The target was polyketide cyclase: MVKVEVQSVFACTPEAYLEFVMDPERYSEVDDKINDIGWVRRDGDVCQFLFRPSLPGMSLPEPRAVSRMSLTPGERVDVRLAPVARNALNRLVSKFSARFSCVPVDGGIRVTRMISFDFNPVVRWFFEPRVRQALQASVEREHVLAKPLLEQGGQR

The starting binder was a nanobody, numbered sequentially along its chain: EVQLVESGGGVVQPGGSLRLSCAASGSIFNIVIMAWYRQAPGKQRELVALILPGDLIYSADSVKGRFTISRVNAKDTVYLQMNSLRPEDTALYYCYMLAPRGPLPLKYWGQGTLVTVSS

This is the structural model for those sequences.
């Protein structure tokens, strides 16, 4: 299993952070693993969107996927692949999950970003080392890019 | 230098069958991911079927039950058995290989073999 967890402090509200995450078109500006968003459908605290996953070392040609994000207001967003036929190849290769969470601290929030891939044992030897090598840097870059965007809006 | 050579394309009537083959020459890889893609005129290239190490397979919904990918041992030779062919299966079919070398996988494409399904 590959699991990455990164923490940062952002000078913004929990709501500003979590709503930024729940907007795939905005969040994809800071997350290089999300490409070519095709459609976005949001119903209350659930958002689904079609995109092309991109992670260095996992170059399966162009299997588009549908992500499902579930908001727990003020606390977190949980992310899984939607249970649809389009995601069959990705589910064959791995079990994916992610979480964006935050807690109040002095001057803002402490955010925690977690991503997890549990690879099918048959192909783990091929994918896991390459994903492990790339995933930490990708998540760290998310926080570097997201911080100024959220703190700019938090000036209000 | 790896070269992928496809064969087995041709003209066939609807409901007919074809078997495509792809051989990797110059390959030094024993365990690779191999796939078949197709591109119809005016359309984007699409994945048809994929075979992973351990012979774990995936087929696109549009061909599931009609097309079967297989591999004869781990010597980088792959087949696509196409049954119950339809006019919409008409396309240039490409062999693809994803090989584990260094920190990034190497991708190889064949030149393609044409499949025409017409009455």
């Amino acid at each position: 299993m590959v699991k990455v967890e990164v923490q940062s402090v952002f000078a913004c509200t929990p709501e500003a952070y979590l709503e930024f995450v729940m907007d795939p078109e905005r969040y994809s500006e800071v997350d290089d693993k999300i490409n070519d968003i095709g459609w976005v459908r949001r119903d209350g605290d659930v958002c689904q969107f079609l995109f092309r996953p991109s992670l260095p070392g996992m170059s399966l040609p162009e299997p588009r996927a549908v992500s499902r994000m579930s908001l727990t207001p003020g606390e977190r967003v949980d992310v899984r692949l939607a249970p649809v036929a389009r995601n069959a190849l990705n589910r064959l290769v791995s079990k994916f999950s992610a979480r964006f969470s935050c807690v109040p601290v002095d001057g803002g929030i402490r955010v925690t970003r977690m991503i997890s891939f549990d690879f099918n044992p048959v192909v783990r030897w091929f994918f896991e080392p390459r994903v492990r090598q790339a995933l930490q840097a990708s998540v760290e870059r998310e926080h570097v890019l997201a911080k100024p965007l959220l703190e700019q809006g938090g000036q209000r | 230098e790896v070269q992928l050579v496809e064969s087995g394309g041709g003209v066939v009537q609807p409901g007919g069958s074809l078997r495509l083959s792809c051989a990797a020459s110059g390959s030094i890889f024993n365990i690779v991911i191999m796939a078949w893609y197709r591109q119809a005129p005016g359309k984007q290239r699409e994945l048809v079927a994929l075979i992973l190490p351990g012979d774990l397979i995936y087929s696109a919904d549009s061909v599931k039950g009609r097309f079967t990918i297989s591999r004869v041992n781990a010597k980088d030779t792959v087949y696509l058995q196409m049954n119950s062919l339809r006019p919409e299966d008409t396309a240039l079919y490409y062999c693809y290989m994803l090989a584990p070398r260094g920190p990034l996988p190497l991708k190889y494409w064949g030149q393609g073999t044409l499949v025409t399904v017409s009455s």

All structures and binding effects described here, however plausible, were computed rather than measured.

Step 1 made the substitution Y58E in the binder's CDR2, where the tyrosine rested against target A88 and L89. Computed binding went down, and the starting design remained the parent sequence. The variant could not be placed reliably on the target. A charged glutamate was probably a poor replacement for an aromatic ring on this nonpolar stretch of helix.

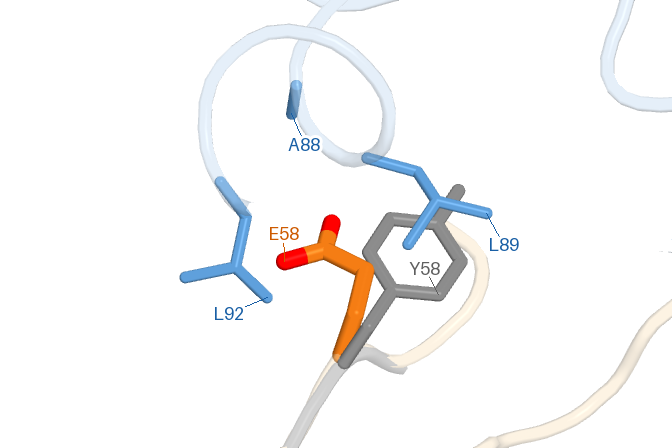
Y58E laid onto the parent's pose near target A88, L89 and L92, with the old side chain gray, the new one orange and target residues blue. The close-ups each come from a single predicted structure, whose polar contacts are dashed; some don't hold up in repeat predictions, and the text doesn't count them.

Step 2 combined P53K+Y58F+L98K. In CDR2, P53 had touched target W125 and Y58 had touched A88 and L89, while L98 in CDR3 lay against target F126. The variant underperformed badly in silico and had no trustworthy pose. Placing lysines beside aromatic target residues was a likely cost, though no single substitution could be blamed.

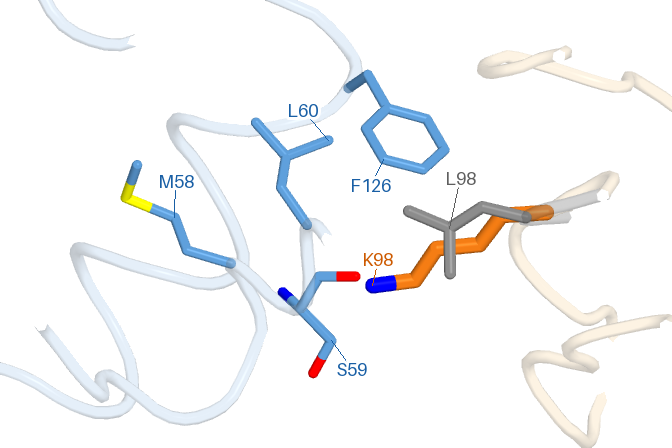
L98K laid onto the parent's pose, with target M58, S59, L60 and F126.

Step 3, I31G, removed a CDR1 side chain that leaned on target W125. The change was predicted to be very damaging. No binding mode emerged clearly; glycine may have given up a useful hydrophobic contact, loosened the loop, or both.

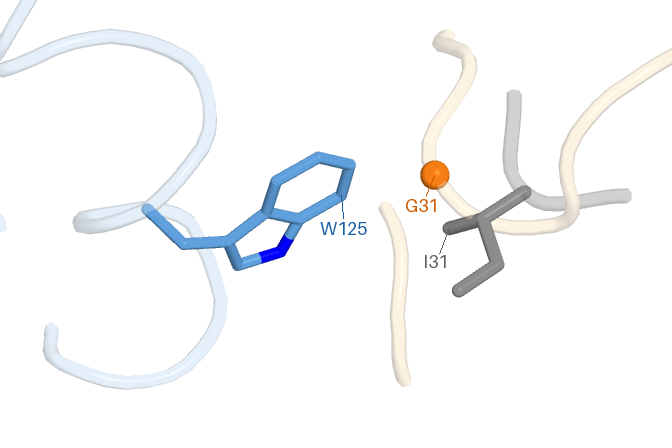
I31G beside target W125.

Step 4 tested L52V+G102L. L52 in CDR2 sat against target V123, and G102 in CDR3 just grazed target R130. Computed binding fell sharply, and the variant's placement was uncertain. Valine might have been too short to reach its partner, or leucine might have distorted CDR3.

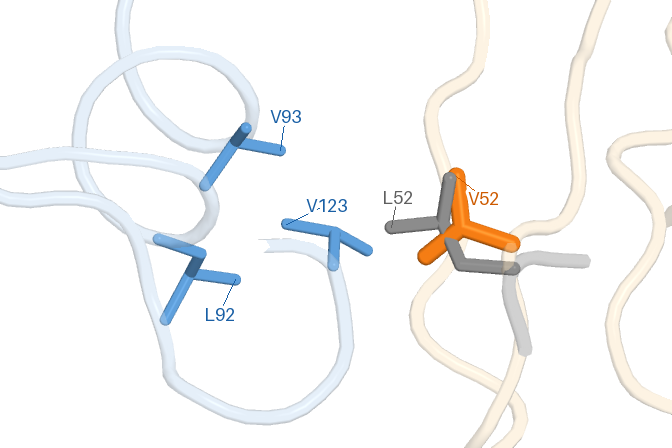
L52V with target L92, V93 and V123.

In step 5, I33R+L56Q replaced a CDR1 isoleucine that contacted target F126 and F127 and a CDR2 leucine that contacted target L92. The pair underperformed the parent sequence in silico, with no dependable pose. Both substitutions put polar groups against hydrophobic partners, which plausibly explained the loss.

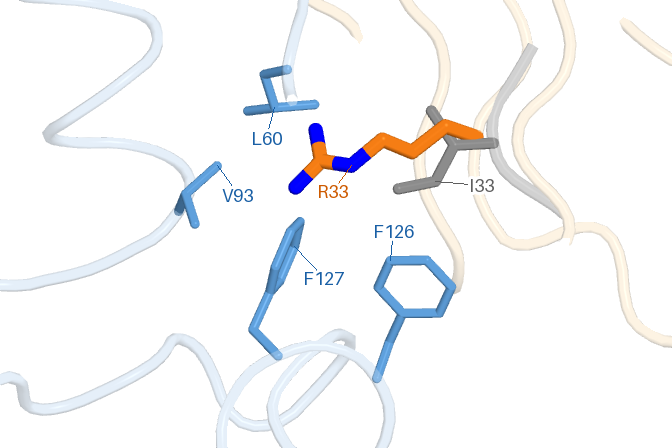
I33R laid onto the parent's pose, with target L60, V93, F126 and F127.

Step 6 introduced Y96K+L98M in CDR3. Y96 had hydrogen-bonded to the backbone of target S59 and lain against P61, and L98 had met target F126. Computed binding declined. The new contacts could not be established, but lysine seemed unlikely to reproduce the fit of a ring against proline. The methionine's share was unknown.

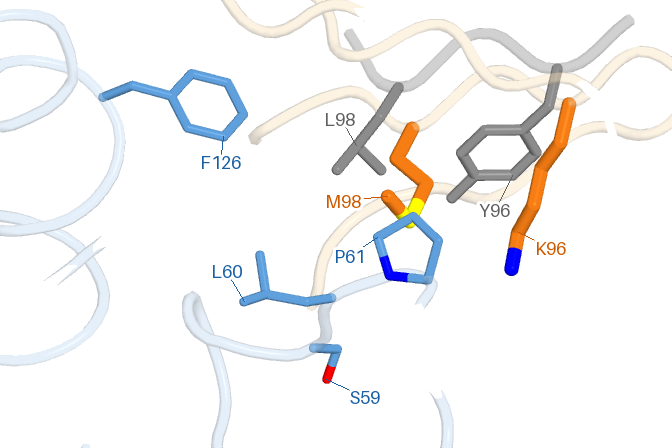
Y96K+L98M with target S59, L60, P61 and F126.

Step 7, I57W, enlarged a CDR2 residue that only brushed target L92. It was predicted to be damaging and yielded no convincing pose. So marginal an original contact did little to explain the result.

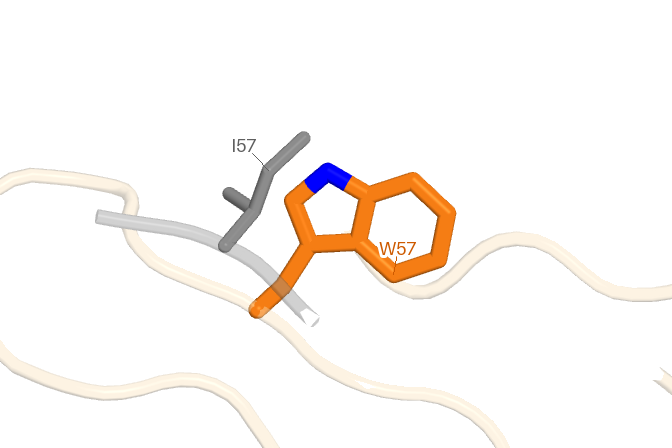
I57W, with no target residue close enough to be drawn.

Step 8 paired L52A+R101Y, altering the CDR2 leucine on target V123 and a CDR3 arginine at the fringe of target R130. The variant underperformed by a wide margin in silico and could not be positioned with confidence. Together with step 4, this suggested that position 52 needed leucine's reach, although neither shortening was tested alone.

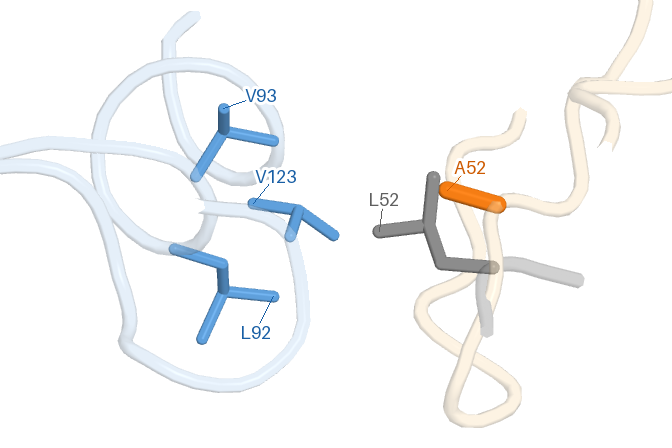
L52A with target L92, V93 and V123.

Step 9 made G102E, at the CDR3 glycine that lightly touched target R130. Computed binding dropped, leaving the starting design as the parent sequence. There was no reliable pose to support a salt bridge with the arginine. The loop may have depended on glycine's small size or backbone freedom, which would also fit step 4.

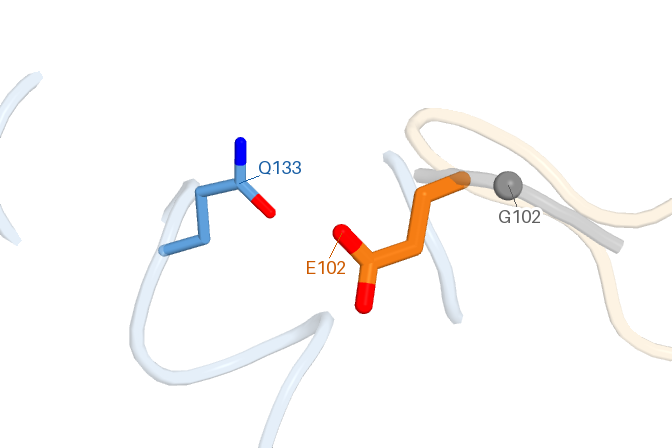
G102E laid onto the parent's pose, with target Q133.

Step 10, K107A, trimmed a CDR3 lysine that lay against target S59. The modelled interface improved, and the variant became the parent sequence. A107 made no lasting target contact, but the contacts elsewhere shifted. Binder V32 settled against target V123, W125 and F126, while binder I31 and P53 left W125 and binder I33 left F126. Removing the long, charged side chain may have let the nanobody sit differently on this hydrophobic patch.

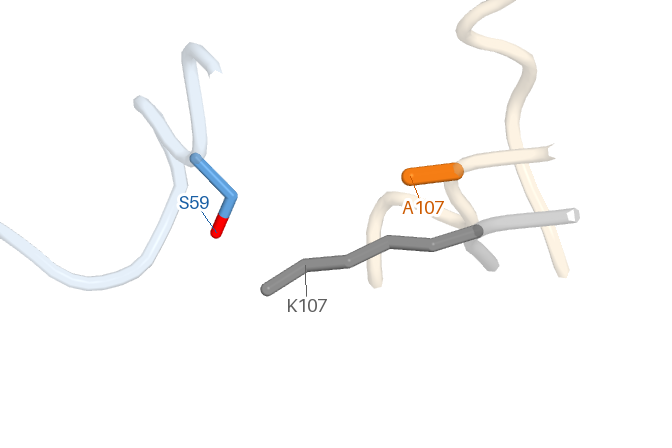
K107A beside target S59.

Step 11 tried P53F in CDR2, where the proline now only skimmed target V122 and V123. Computed binding went down. The phenylalanine did reach target W125, and binder Y96 gained a hydrogen bond to the backbone of target S59, so the contacts did not account for the decline. Proline's rigidity may have mattered more for the loop, a reading also compatible with step 2.

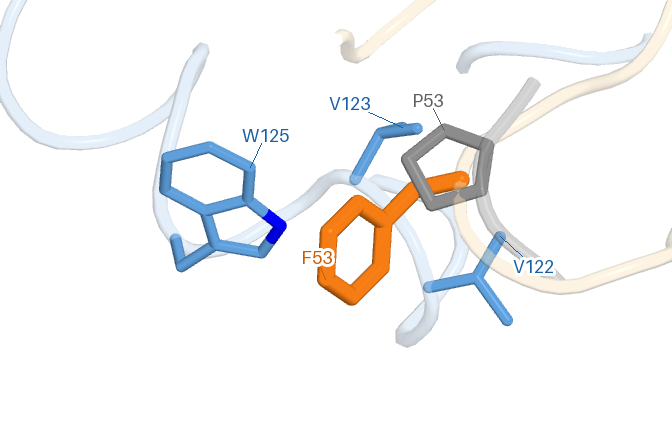
P53F with target V122, V123 and W125.

Step 12 brought together L50A+L104D+P105A. L50 in CDR2 had contacted target L89; in CDR3, L104 had scarcely reached target R130, and P105 had rested on F126 and R130. The variant outperformed the parent sequence in silico and replaced it.

A50 still touched target L89. D104 lay against target G57 and made a backbone hydrogen bond to R130. A105 formed backbone-to-backbone hydrogen bonds with target G57 and S59 and nestled against M58 and F126. Elsewhere, binder Q44 gained a hydrogen bond to target R86, binder P53 and L98 met target V123 and S59 respectively, and binder Y37 lost target P61. Unlike proline, alanine has a backbone NH to donate, which may have helped CDR3 pair with the target loop, but the three substitutions were never separated.

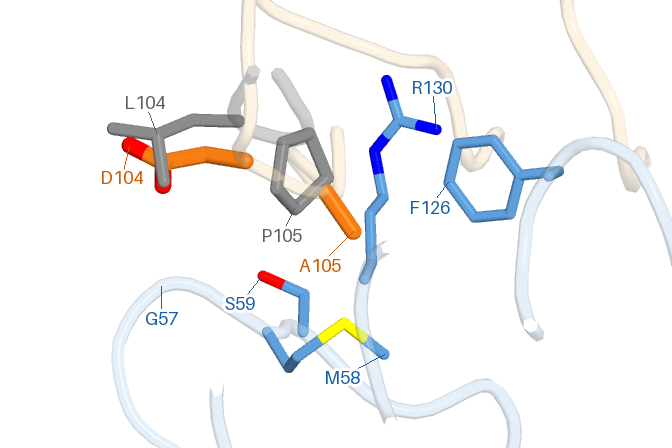
L104D+P105A with target G57, M58, S59, F126 and R130.

Step 13 made I31P+D55N, in CDR1 and CDR2, at positions that had no persistent target contact in the parent sequence. The pair was predicted to be advantageous and was carried forward. Neither new residue engaged the target steadily. However, framework Y37 now lay against target E62 and hydrogen-bonded to it, and binder Y96 bonded to the backbone of target P61. Binder A50 lost target L89, and binder L98 lost F126. The benefit was presumably indirect, perhaps through loop shape. In contrast to step 3, position 31 had no W125 contact left to lose, and proline would restrain a loop that glycine would loosen.

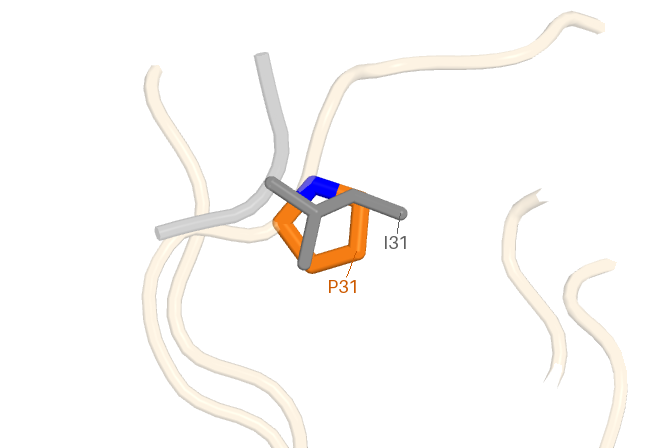
I31P, with no target residue near enough to be shown.

Step 14 tested V32F+Y96F+A107Y. V32 in CDR1 sat on target W125 and F126. In CDR3, Y96 hydrogen-bonded to the backbone of target L60 and P61, and A107 made a backbone hydrogen bond to target S59. The modelled interface deteriorated, so the parent sequence stayed.

F32 touched target V123, W125 and F126, and binder I33 and P53 picked up target V123 and V122 respectively. But F96 only grazed target L89, and Y107 only grazed L60. Binder I33 also lost target P61, and binder Y37 lost E62. The added hydrophobic contact apparently failed to make up for a looser hold on the target's S59–E62 loop, where the missing hydroxyl at binder position 96 was one possible cause.

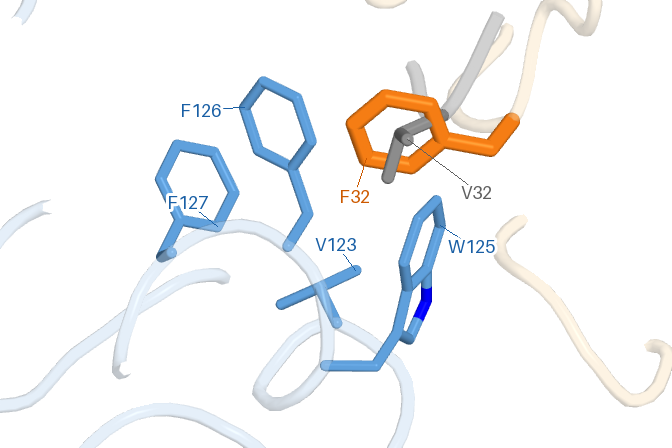
V32F with target V123, W125, F126 and F127.

Step 15, G102N, changed the CDR3 glycine, which by then made a backbone hydrogen bond to target R130. Computed binding fell steeply. N102 held no stable target contact, binder I33 lost target P61 and binder Y37 lost E62, although binder L98 regained target F126. As with glutamate, and possibly leucine, a side chain here probably disturbed the shape of the loop.

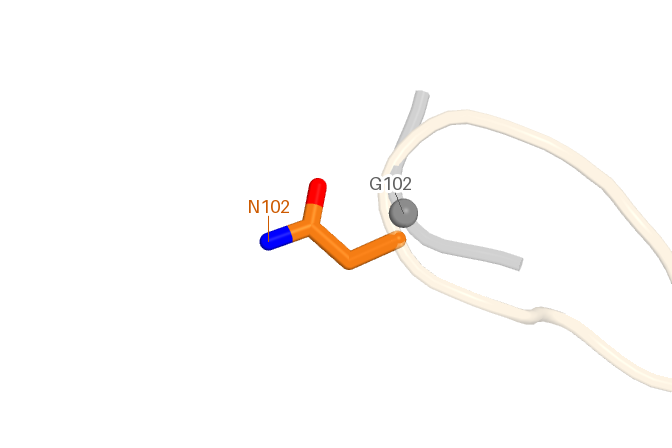
G102N, with no target residue within drawing distance.

Step 16 made Y58N in CDR2, where the tyrosine lay against target A88. The variant underperformed in silico and was not kept. It adopted a different pose, with N58 against target W125 and F126. Read alongside Y58E, this suggested that the aromatic ring helped locate CDR2 on the target helix in a way that smaller polar residues could not.

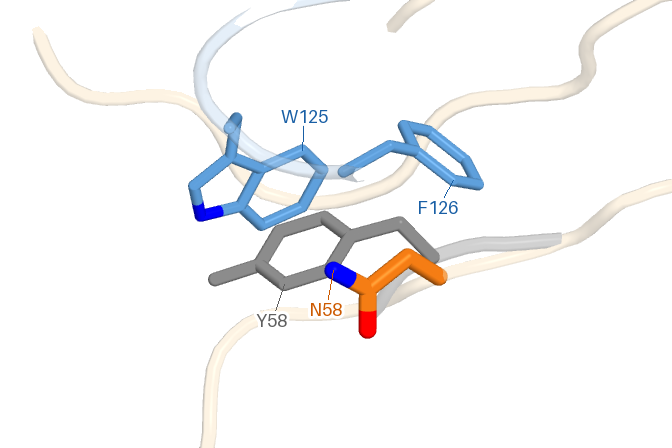
Y58N with target W125 and F126, the parent binder laid onto the new pose.

The best design overall came from step 13 and carried I31P+L50A+D55N+L104D+P105A+K107A. It far outperformed the starting nanobody in silico, and its interface was predicted with moderate confidence.

Its sequence was: EVQLVESGGGVVQPGGSLRLSCAASGSIFNPVIMAWYRQAPGKQRELVAAILPGNLIYSADSVKGRFTISRVNAKDTVYLQMNSLRPEDTALYYCYMLAPRGPDALAYWGQGTLVTVSS

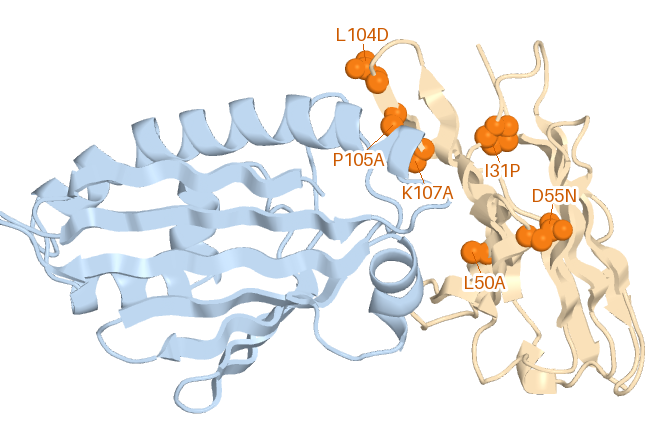
The whole final complex, with the target pale blue, the binder pale orange and side chains that differ from the start as orange spheres.

Against this target, the predictions favored a binder that covered the hydrophobic surface with nonpolar side chains. Binder V32, I33, L98 and P100 met target W125, F126 and F127, while binder L47, L52, P53, L56 and the aromatic Y58 covered target A88, L89, L92 and V123. They also favored hydrogen bonds along the target's G57–E62 loop, made through the backbone of small residues at binder positions 105 and 107 and through tyrosines at 37 and 96. Binder G102, P103 and D104 held target R130 through backbone hydrogen bonds, and the polar binder Q44 reached target R86.

The predictions argued against replacing binder G102, putting a small polar or acidic residue at 58, glycine at 31, or large aromatics at 53 and 57, and against keeping lysine at 107. Less certainly, because these substitutions came in combinations, they also disfavored shortening L52, replacing Y96, and placing charges against the target's aromatic patch.